Design review of a nanobody against a ryanodine receptor Ryr domain-containing protein

The target, a ryanodine receptor Ryr domain-containing protein or one domain of it, has this sequence: MKSSPRKIARTAHDAIRRFNLILGDTDTLWKEEPEKVKRVWTKHVTYIIDHPDSDARTVHELWRNYKEGEGWIFGEDKSRDEKTHPCLTSYDELHEIEKMKYYIFIETVLEQSK

The starting binder is a nanobody (VHH): QVQLQESGGGLVQAGGSLRLSCAASGRTPSVLLRGWFRQAPGKEREFVAAVDMIYGRTYYADSVKGRFTISRDNAKNTVFLQMNSLKPEDTAVYYCAGGRRVSGRSRSSGYKYWGKGTQVTVSS

Folding the sequences together gives this model.
Amino acid sequence: MKSSPRKIARTAHDAIRRFNLILGDTDTLWKEEPEKVKRVWTKHVTYIIDHPDSDARTVHELWRNYKEGEGWIFGEDKSRDEKTHPCLTSYDELHEIEKMKYYIFIETVLEQSK
Amino acid sequence: QVQLQESGGGLVQAGGSLRLSCAASGRTPSVLLRGWFRQAPGKEREFVAAVDMIYGRTYYADSVKGRFTISRDNAKNTVFLQMNSLKPEDTAVYYCAGGRRVSGRSRSSGYKYWGKGTQVTVSS
Repeated sequence: MKSSPRKIARTAHDAIRRFNLILGDTDTLWKEEPEKVKRVWTKHVTYIIDHPDSDARTVHELWRNYKEGEGWIFGEDKSRDEKTHPCLTSYDELHEIEKMKYYIFIETVLEQSK
Repeated sequence: QVQLQESGGGLVQAGGSLRLSCAASGRTPSVLLRGWFRQAPGKEREFVAAVDMIYGRTYYADSVKGRFTISRDNAKNTVFLQMNSLKPEDTAVYYCAGGRRVSGRSRSSGYKYWGKGTQVTVSS
């Protein structure tokens, strides 16, 4: 029995959190994430399972479309109150560290869906 | 390569309804946003509605809000435009379109793939 998309999303979320911890950032644990956030991660996982040739550029565009649909815009600082996020740029303008998070996410999903 | 095909156009009396369909074939993962535009003779092509194929969020031009509903059937790679309370001003060729970015949804330049169009004629 293959893992469910939701279980895979938890695994991928944990992988990204551990990567961020190595970089000195502390992230929310999966169990502490709002249900809305868990559903978004699960939708991204489902997309990758259904389209296993997905690349980081496409996954970034999925995330951008979600954020923009929620009213977020580009801003140098991440701010919940102003709905600004520094990664709301084209994929090519992302720092390499951010691109690496997409690589980790995609490979985790593909590996777990085998 | 994505191919889009509209259907469901026709002649209808004012106050009536029509349902347009747009089937997609080819590699649809490159299309994250599906939209409808329309063009009346002598006028610019204008935005009607769009739907985010992943999250399902819908967007409408002010002139059609409350009368038109865009929807999707992801299993069939198809989007629909339910057009109710039709007016003569809705007479146009309706085009479905495929793009990637919600931020470009209202502009023709935001869409890479286009259908051939289907005529909708609303008589008085």

The site is mostly helical, running from target Val40 to Tyr47 and from Arg57 to Gly69, with His51 and Asp53 in a loop between. Numbering is sequential along each chain and follows no antibody scheme. All structures and effects on binding described here are computed, and none is a laboratory measurement. The starting design, the initial running best, has no reliably modelled position on the target.

The first candidate is p.Val102His/p.Ser103Thr, in CDR3, where neither original residue has a known partner. When you put this pair into the binder, predicted affinity falls. The complex remains uncertain, so contacts cannot explain the drop.

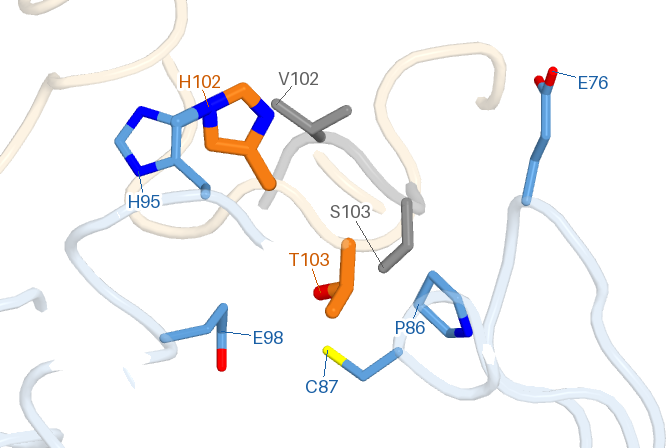
Close-up of p.Val102His/p.Ser103Thr, with the old binder laid onto the new pose, old side chains in gray, new ones in orange, and target Glu76, Pro86, Cys87, His95 and Glu98 in blue. The close-ups each come from a single predicted structure, whose polar contacts are dashed; the discussion ignores those that don't recur across predictions.

Next, p.Tyr55Phe/p.Val102Phe removes a hydroxyl in CDR2 and adds a ring in CDR3, again at positions without established contacts. It seems from the prediction that this pair is unfavorable to binding. No dependable pose emerges to show why, and the starting design stays.

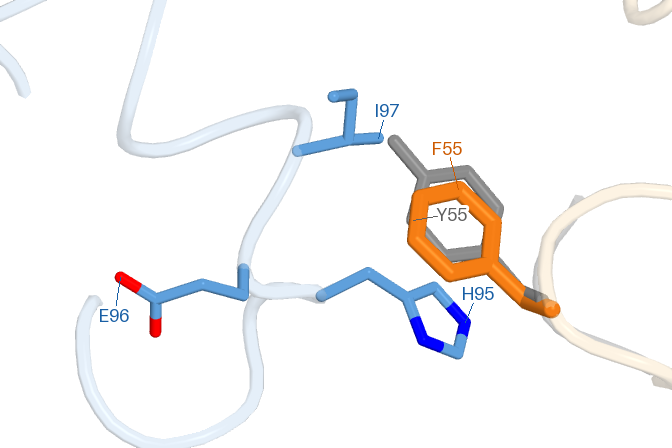
Close-up of p.Tyr55Phe with target His95, Glu96 and Ile97, the old binder laid onto the new pose.

The candidate p.Ser30Gly/p.Tyr55Trp shrinks a CDR1 residue and enlarges the CDR2 aromatic, neither yet placed on the target. The change is predicted to help binding, and it becomes the running best. A defined interface appears: Trp55 lies against target Val40, Lys43, His44, Leu62, Asn65 and Tyr66 and hydrogen-bonds to the Leu62 backbone, while Gly30 grazes Tyr47 and Thr58. The broad indole plausibly anchors the binder between the helices, although the two mutations share the credit.

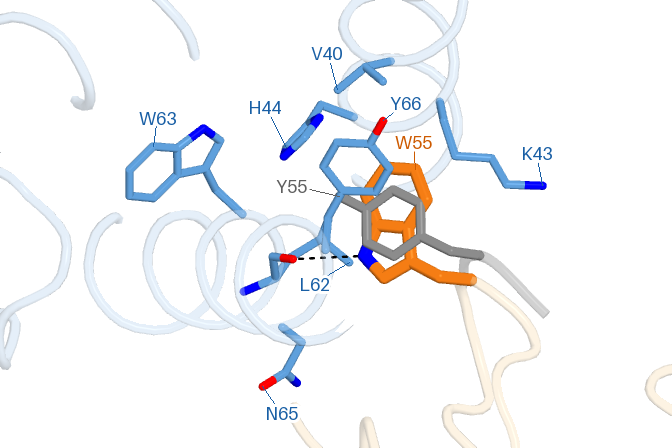
Close-up of p.Tyr55Trp with target Val40, Lys43, His44, Leu62, Trp63, Asn65 and Tyr66.

In CDR1, p.Leu32Ile alters a residue resting on target Tyr47, Glu61 and Leu62. When you put this isomer into the binder, predicted affinity falls sharply. The model no longer places the nanobody reliably. Isoleucine is just as hydrophobic but branches closer to the backbone, which suggests that shape matters here.

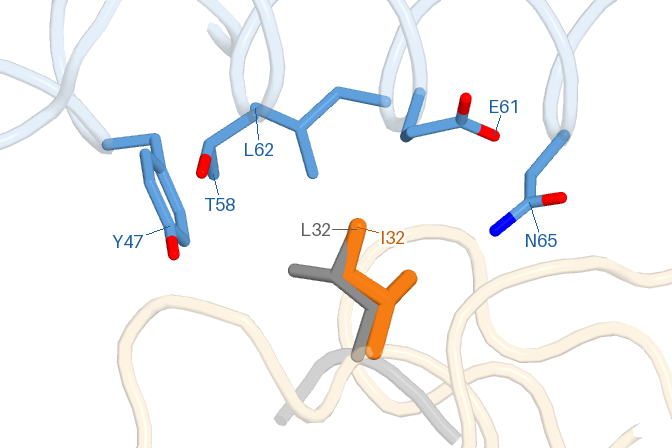
Close-up of p.Leu32Ile with target Tyr47, Thr58, Glu61, Leu62 and Asn65.

The mutation p.Ile54Val shortens a CDR2 side chain that touches target Lys43, Tyr47 and Leu62. In the model it seems favorable to binding, and it is carried forward. Val54 keeps Tyr47 and Leu62 but gives up the packing against Lys43. The smaller residue may sit more comfortably, though the contacts alone do not explain the gain.

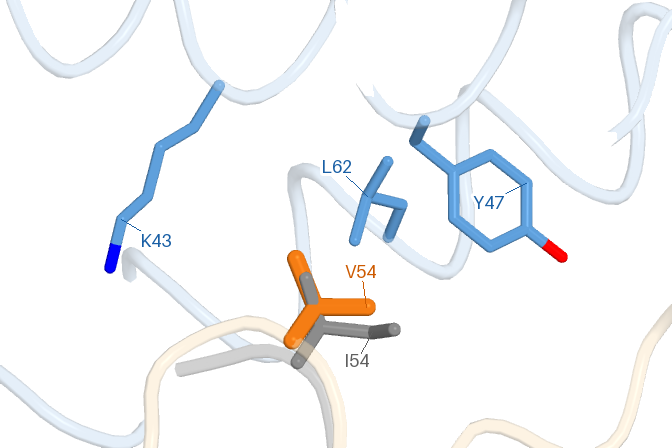
Close-up of p.Ile54Val with target Lys43, Tyr47 and Leu62.

With p.Pro29Ser/p.Arg101Glu, both CDR1 and CDR3 change. Pro29 only brushes target Tyr47, His51 and Asp53. Arg101 lies against Glu61 and Arg64, sharing the latter's charge, and forms a salt bridge with Glu68. The change helps predicted binding, and both mutations join the running best. Ser29 hydrogen-bonds to Asp53, while Glu101 pairs with Arg64 and stays against the now like-charged Glu61. Either new polar interaction could account for the improvement.

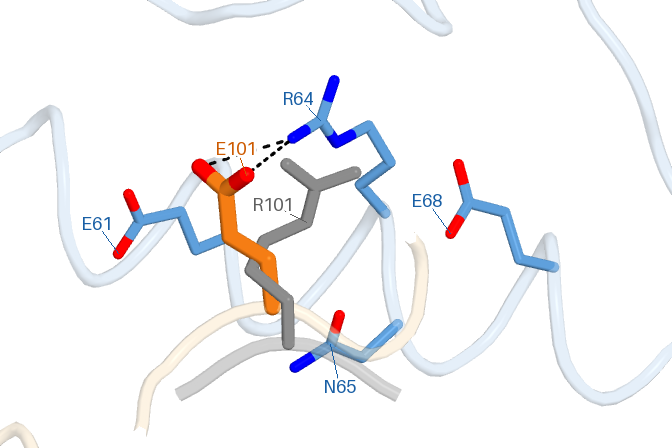
Close-up of p.Arg101Glu with target Glu61, Arg64, Asn65 and Glu68.

The candidate p.Trp55Val removes the indole that spans the target surface from Val40 to Tyr66. When you put valine here, modelled affinity falls. Val55 manages only packing on Val40 and a backbone hydrogen bond to Lys43. Elsewhere, binder Ser29 loses Asp53 and Arg100 loses its packing on Glu61, while Tyr59 reaches target Gly69 and binder Arg72 approaches the like-charged Lys43. The small side chain probably leaves space unfilled and lets the binder shift.

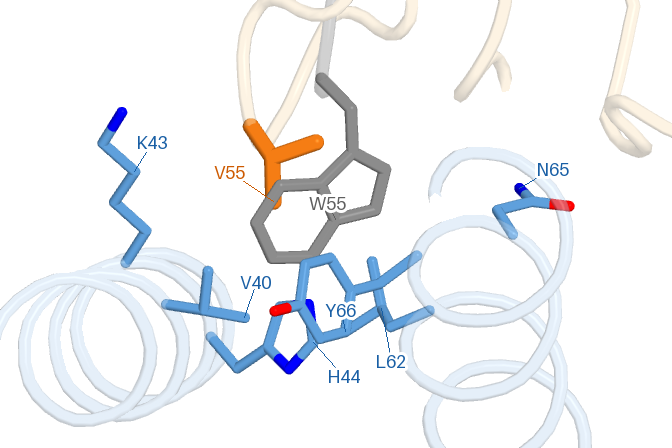
Close-up of p.Trp55Val with target Val40, Lys43, His44, Leu62, Asn65 and Tyr66.

The mutation p.Asp52Asn neutralizes a CDR2 residue in only marginal contact with target Asn65. The prediction makes it seem strongly unfavorable to binding. The pose becomes uncertain, which so light a contact does not explain. The carboxylate may instead support the binder's own loop structure.

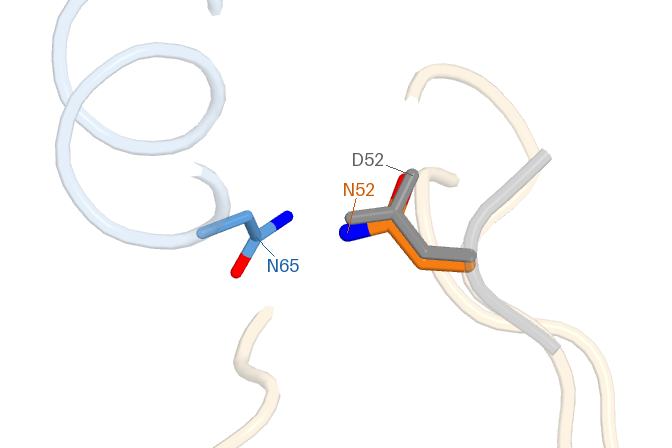
Close-up of p.Asp52Asn with target Asn65.

Both mutations in p.Arg27Phe/p.Leu32Arg fall in CDR1, where Arg27 forms a salt bridge with target Asp53 and Leu32 covers Tyr47, Glu61 and Leu62. The change is predicted to hurt binding badly. No reliable complex remains. Removing an ion pair and pushing a charge into a largely hydrophobic contact could each be responsible.

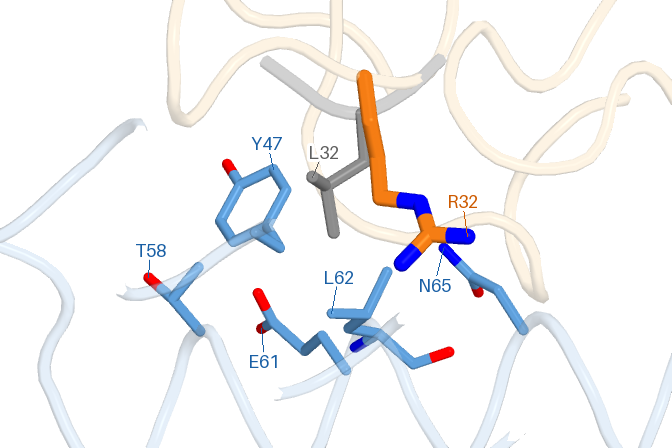
Close-up of p.Leu32Arg with target Tyr47, Thr58, Glu61, Leu62 and Asn65, the variant laid onto the earlier pose.

In CDR3, p.Ser103Glu replaces a serine that skims target Arg64 and Glu68. When you put this glutamate into the binder, expected affinity falls steeply. Glu103 does form a salt bridge with Arg64, and Leu32 gains contact with Thr58. However, binder Arg100 loses its salt bridge with Glu61 and moves against the target's positively charged Arg57. The new pairing appears to come at the cost of a more useful arrangement.

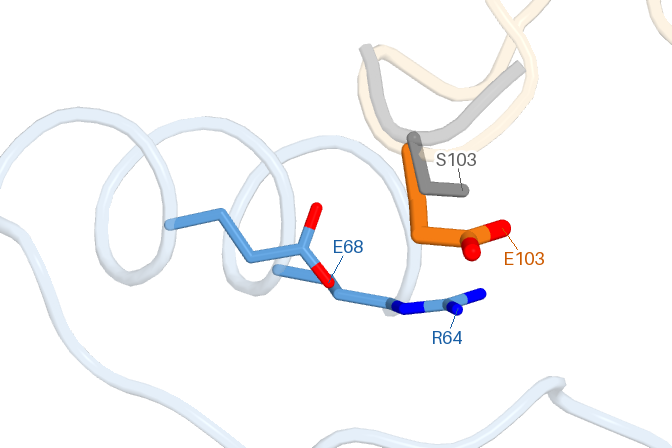
Close-up of p.Ser103Glu with target Arg64 and Glu68.

The candidate p.Trp55Tyr/p.Arg100Gln changes the broadly packed tryptophan together with an arginine that hydrogen-bonds to target Thr58, pairs with Glu61 and uses its backbone to bond to Asn65. It seems that this combination is unfavorable to predicted binding. Tyr55 touches Lys43 and Tyr66 and hydrogen-bonds to His44, while Gln100 hardly reaches the target's Arg57 and Glu61. Binder Asp52 and Arg57 gain hydrogen bonds to Asn65, but that arginine's bond to Gly69 and the Val102 backbone bond to Asn65 disappear. Reduced packing and the missing salt bridge probably outweigh the additions.

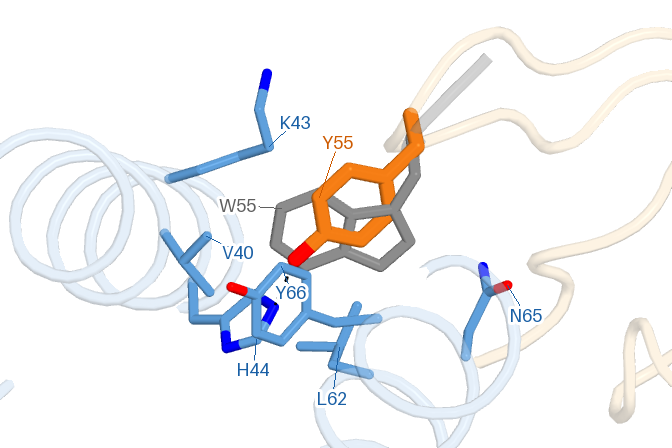
Close-up of p.Trp55Tyr with target Val40, Lys43, His44, Leu62, Asn65 and Tyr66.

Next comes p.Gly30Val/p.Val102Asn. In the running best, Gly30 makes a backbone hydrogen bond to target Tyr47, and Val102 both rests on Asn65 and bonds to it through its backbone. The change hurts computed binding severely. The binder has no settled placement. Crowding at position 30 or lost nonpolar packing at 102 might be the cause.

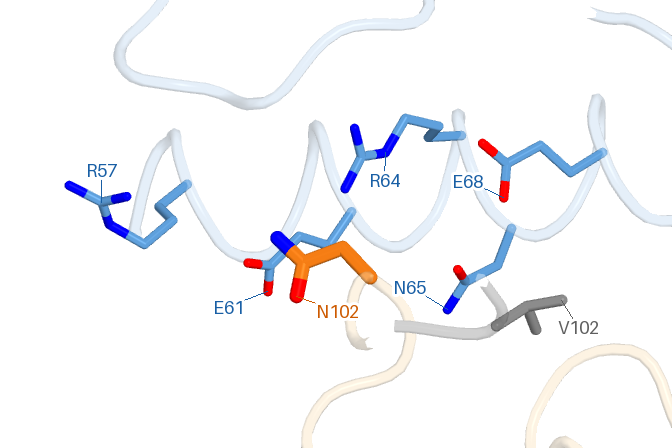
Close-up of p.Val102Asn with target Arg57, Glu61, Arg64, Asn65 and Glu68, the variant laid onto the earlier pose.

The candidate p.Leu32Tyr/p.Val102Asn combines the same substitution beside target Asn65 with a larger ring in place of the leucine on Tyr47, Glu61 and Leu62. When you put these into the binder, predicted affinity drops a long way. The pose is again unresolved. Asn102 is common to both losses, but its partners are plausible causes too, and tyrosine may simply be too large at 32.

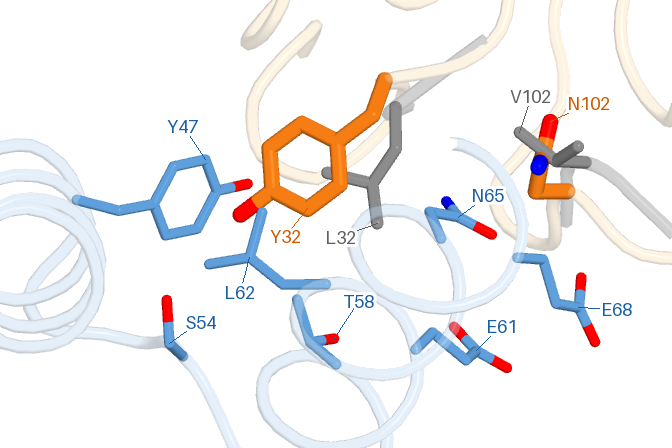
Close-up of p.Leu32Tyr/p.Val102Asn with target residues including Tyr47, Glu61, Leu62 and Asn65, the variant laid onto the earlier pose.

In p.Ser29Ala/p.Gly30Tyr, the mutated binder residues are those that hydrogen-bond to target Asp53 and Tyr47, respectively. According to the model, the pair seems highly unfavorable to binding. There is no trustworthy interface to inspect. Alanine lacks the serine hydroxyl, and tyrosine may obstruct the close backbone approach that glycine allows.

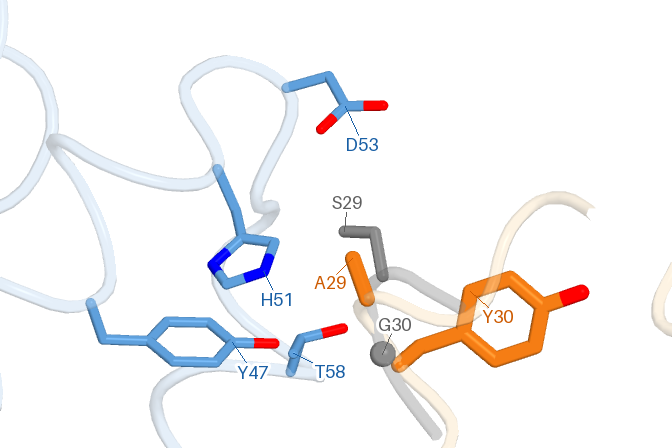
Close-up of p.Ser29Ala/p.Gly30Tyr with target Tyr47, His51, Asp53 and Thr58.

The candidate p.Ser29Trp/p.Asp52Asn replaces the serine bonded to target Asp53 and the aspartate lightly touching Asn65. The change is expected to hurt binding greatly. The complex loses its defined pose. Since p.Asp52Asn does that alone, this says little about tryptophan at 29.

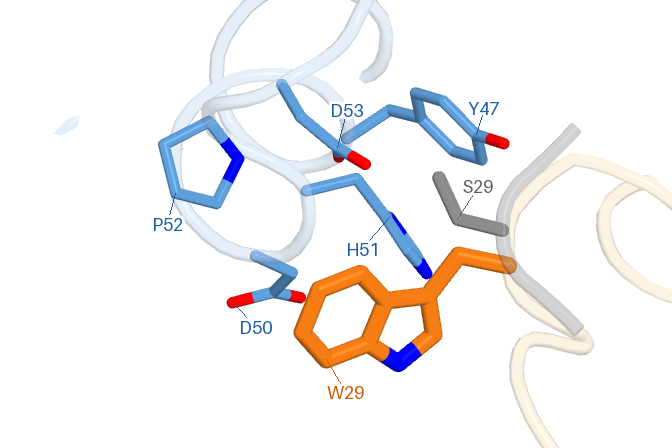
Close-up of p.Ser29Trp with target Tyr47, Asp50, His51, Pro52 and Asp53, the variant laid onto the earlier pose.

In the binder's CDR2, p.Arg57Lys swaps an arginine that lies on target Gly69 and hydrogen-bonds to its backbone. When you put lysine here, predicted affinity rises, and this candidate becomes the running best. Lys57 keeps the positive charge but only grazes Gly69. The contacts do not explain the improvement, though they suggest that the hydrogen bond is dispensable.

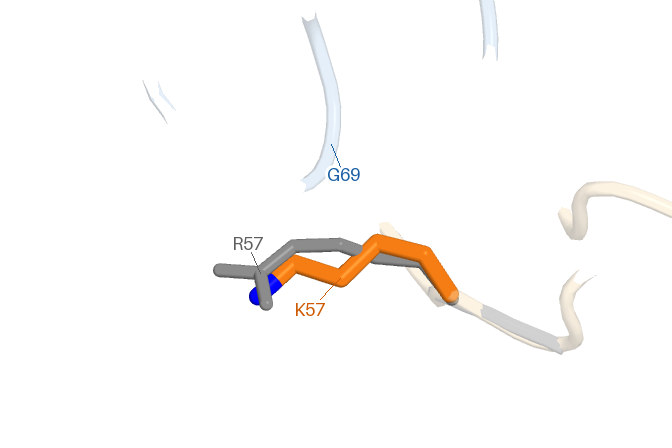
Close-up of the binder mutation p.Arg57Lys with target Gly69.

The pair p.Arg100Lys/p.Val102Leu makes conservative substitutions in CDR3, where Arg100 engages target Thr58, Glu61 and Asn65, and Val102 also holds Asn65. It seems very unfavorable to modelled binding. The nanobody can no longer be positioned with confidence. Charge and hydrophobicity are preserved, so this loop probably depends on side-chain geometry as well.

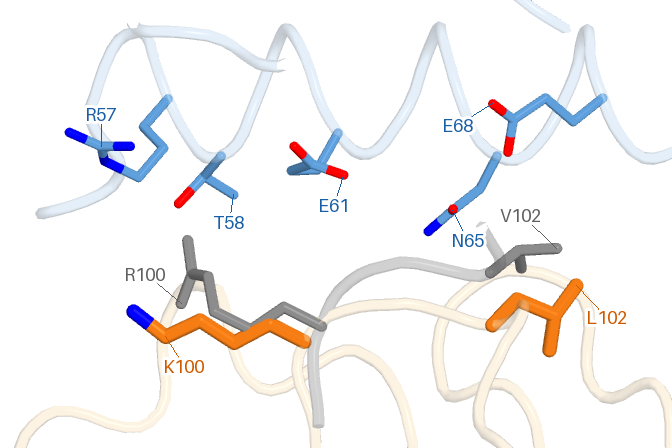
Close-up of p.Arg100Lys/p.Val102Leu with target Arg57, Thr58, Glu61, Asn65 and Glu68.

The mutation p.Gly30Trp adds a large side chain where the binder backbone bonds to target Tyr47. The change hurts predicted binding substantially. Trp30 and Leu32 settle on Thr58, and the backbone bond to Tyr47 passes to Ser29. Binder Arg100 loses both its Thr58 hydrogen bond and its Glu61 salt bridge, and approaches the target's like-charged Arg57. Bulk at 30 apparently displaces the arginine, and the losses with valine and tyrosine are consistent with limited room.

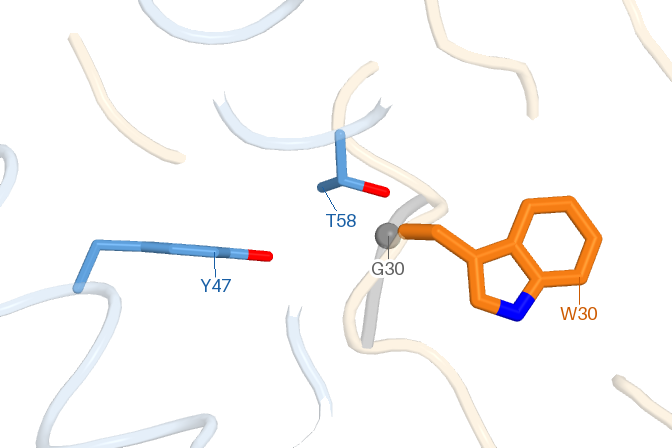
Close-up of p.Gly30Trp with target Tyr47 and Thr58.

On its own, p.Arg100Lys changes the residue linking target Thr58, Glu61 and Asn65. When you put it into the binder, computed affinity falls. Lys100 retains the packing on Glu61 and the backbone bond to Asn65, but neither the salt bridge nor the Thr58 hydrogen bond. Arginine's longer, forked end probably reaches both partners where lysine and glutamine do not. The loss is milder than with p.Val102Leu included, suggesting that leucine adds to the damage in that pair.

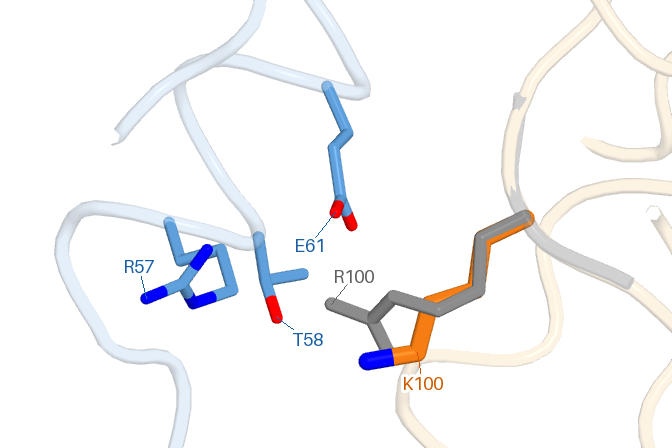
Close-up of p.Arg100Lys with target Arg57, Thr58 and Glu61.

The best design overall carries p.Pro29Ser/p.Ser30Gly/p.Ile54Val/p.Trp55's parent change p.Tyr55Trp/p.Arg57Lys/p.Arg101Glu. It is predicted to bind far better than the start, with a confidently modelled interface.

Its sequence is: QVQLQESGGGLVQAGGSLRLSCAASGRTSGVLLRGWFRQAPGKEREFVAAVDMVWGKTYYADSVKGRFTISRDNAKNTVFLQMNSLKPEDTAVYYCAGGREVSGRSRSSGYKYWGKGTQVTVSS

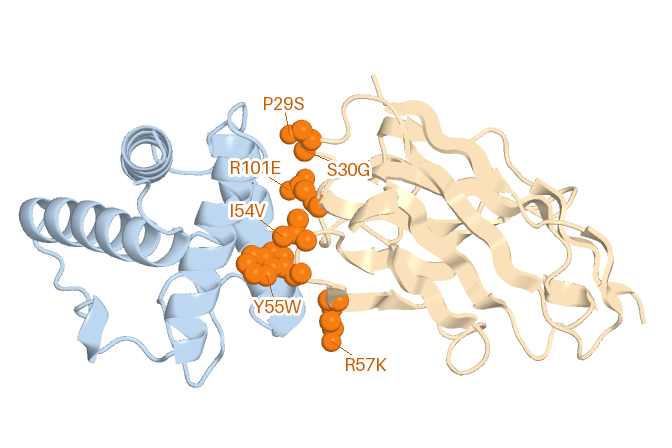
The whole final complex, with the target in pale blue, the binder in pale orange and side chains that differ from the start as orange spheres.

The predictions favor a closely fitted hydrophobic center. Binder Trp55 provides a broad aromatic surface between target Val40, Lys43, His44, Leu62, Asn65 and Tyr66. Beside it, Leu32 and the compact Val54 cover Tyr47 and Leu62, and the Val54 backbone bonds to Lys43. Glycine at binder position 30 brings the backbone to Tyr47. Serine suits 29, where it ends up against target His51, though it is never changed alone.

On the charged side, the predictions favor binder Arg100 for target Thr58 and Glu61, Glu101 for Arg64, and small residues next along the loop, with the Val102 and Ser103 backbones bonding to Asn65 and Glu68. They also favor keeping binder Asp52 and using lysine at 57, for reasons the contacts leave open. They argue against shrinking Trp55, reshaping Leu32, adding bulk at 30, neutralizing Asp52 or placing glutamate at 103. Above all, a new contact is expected to be a poor trade if it pulls binder Arg100 away from target Glu61.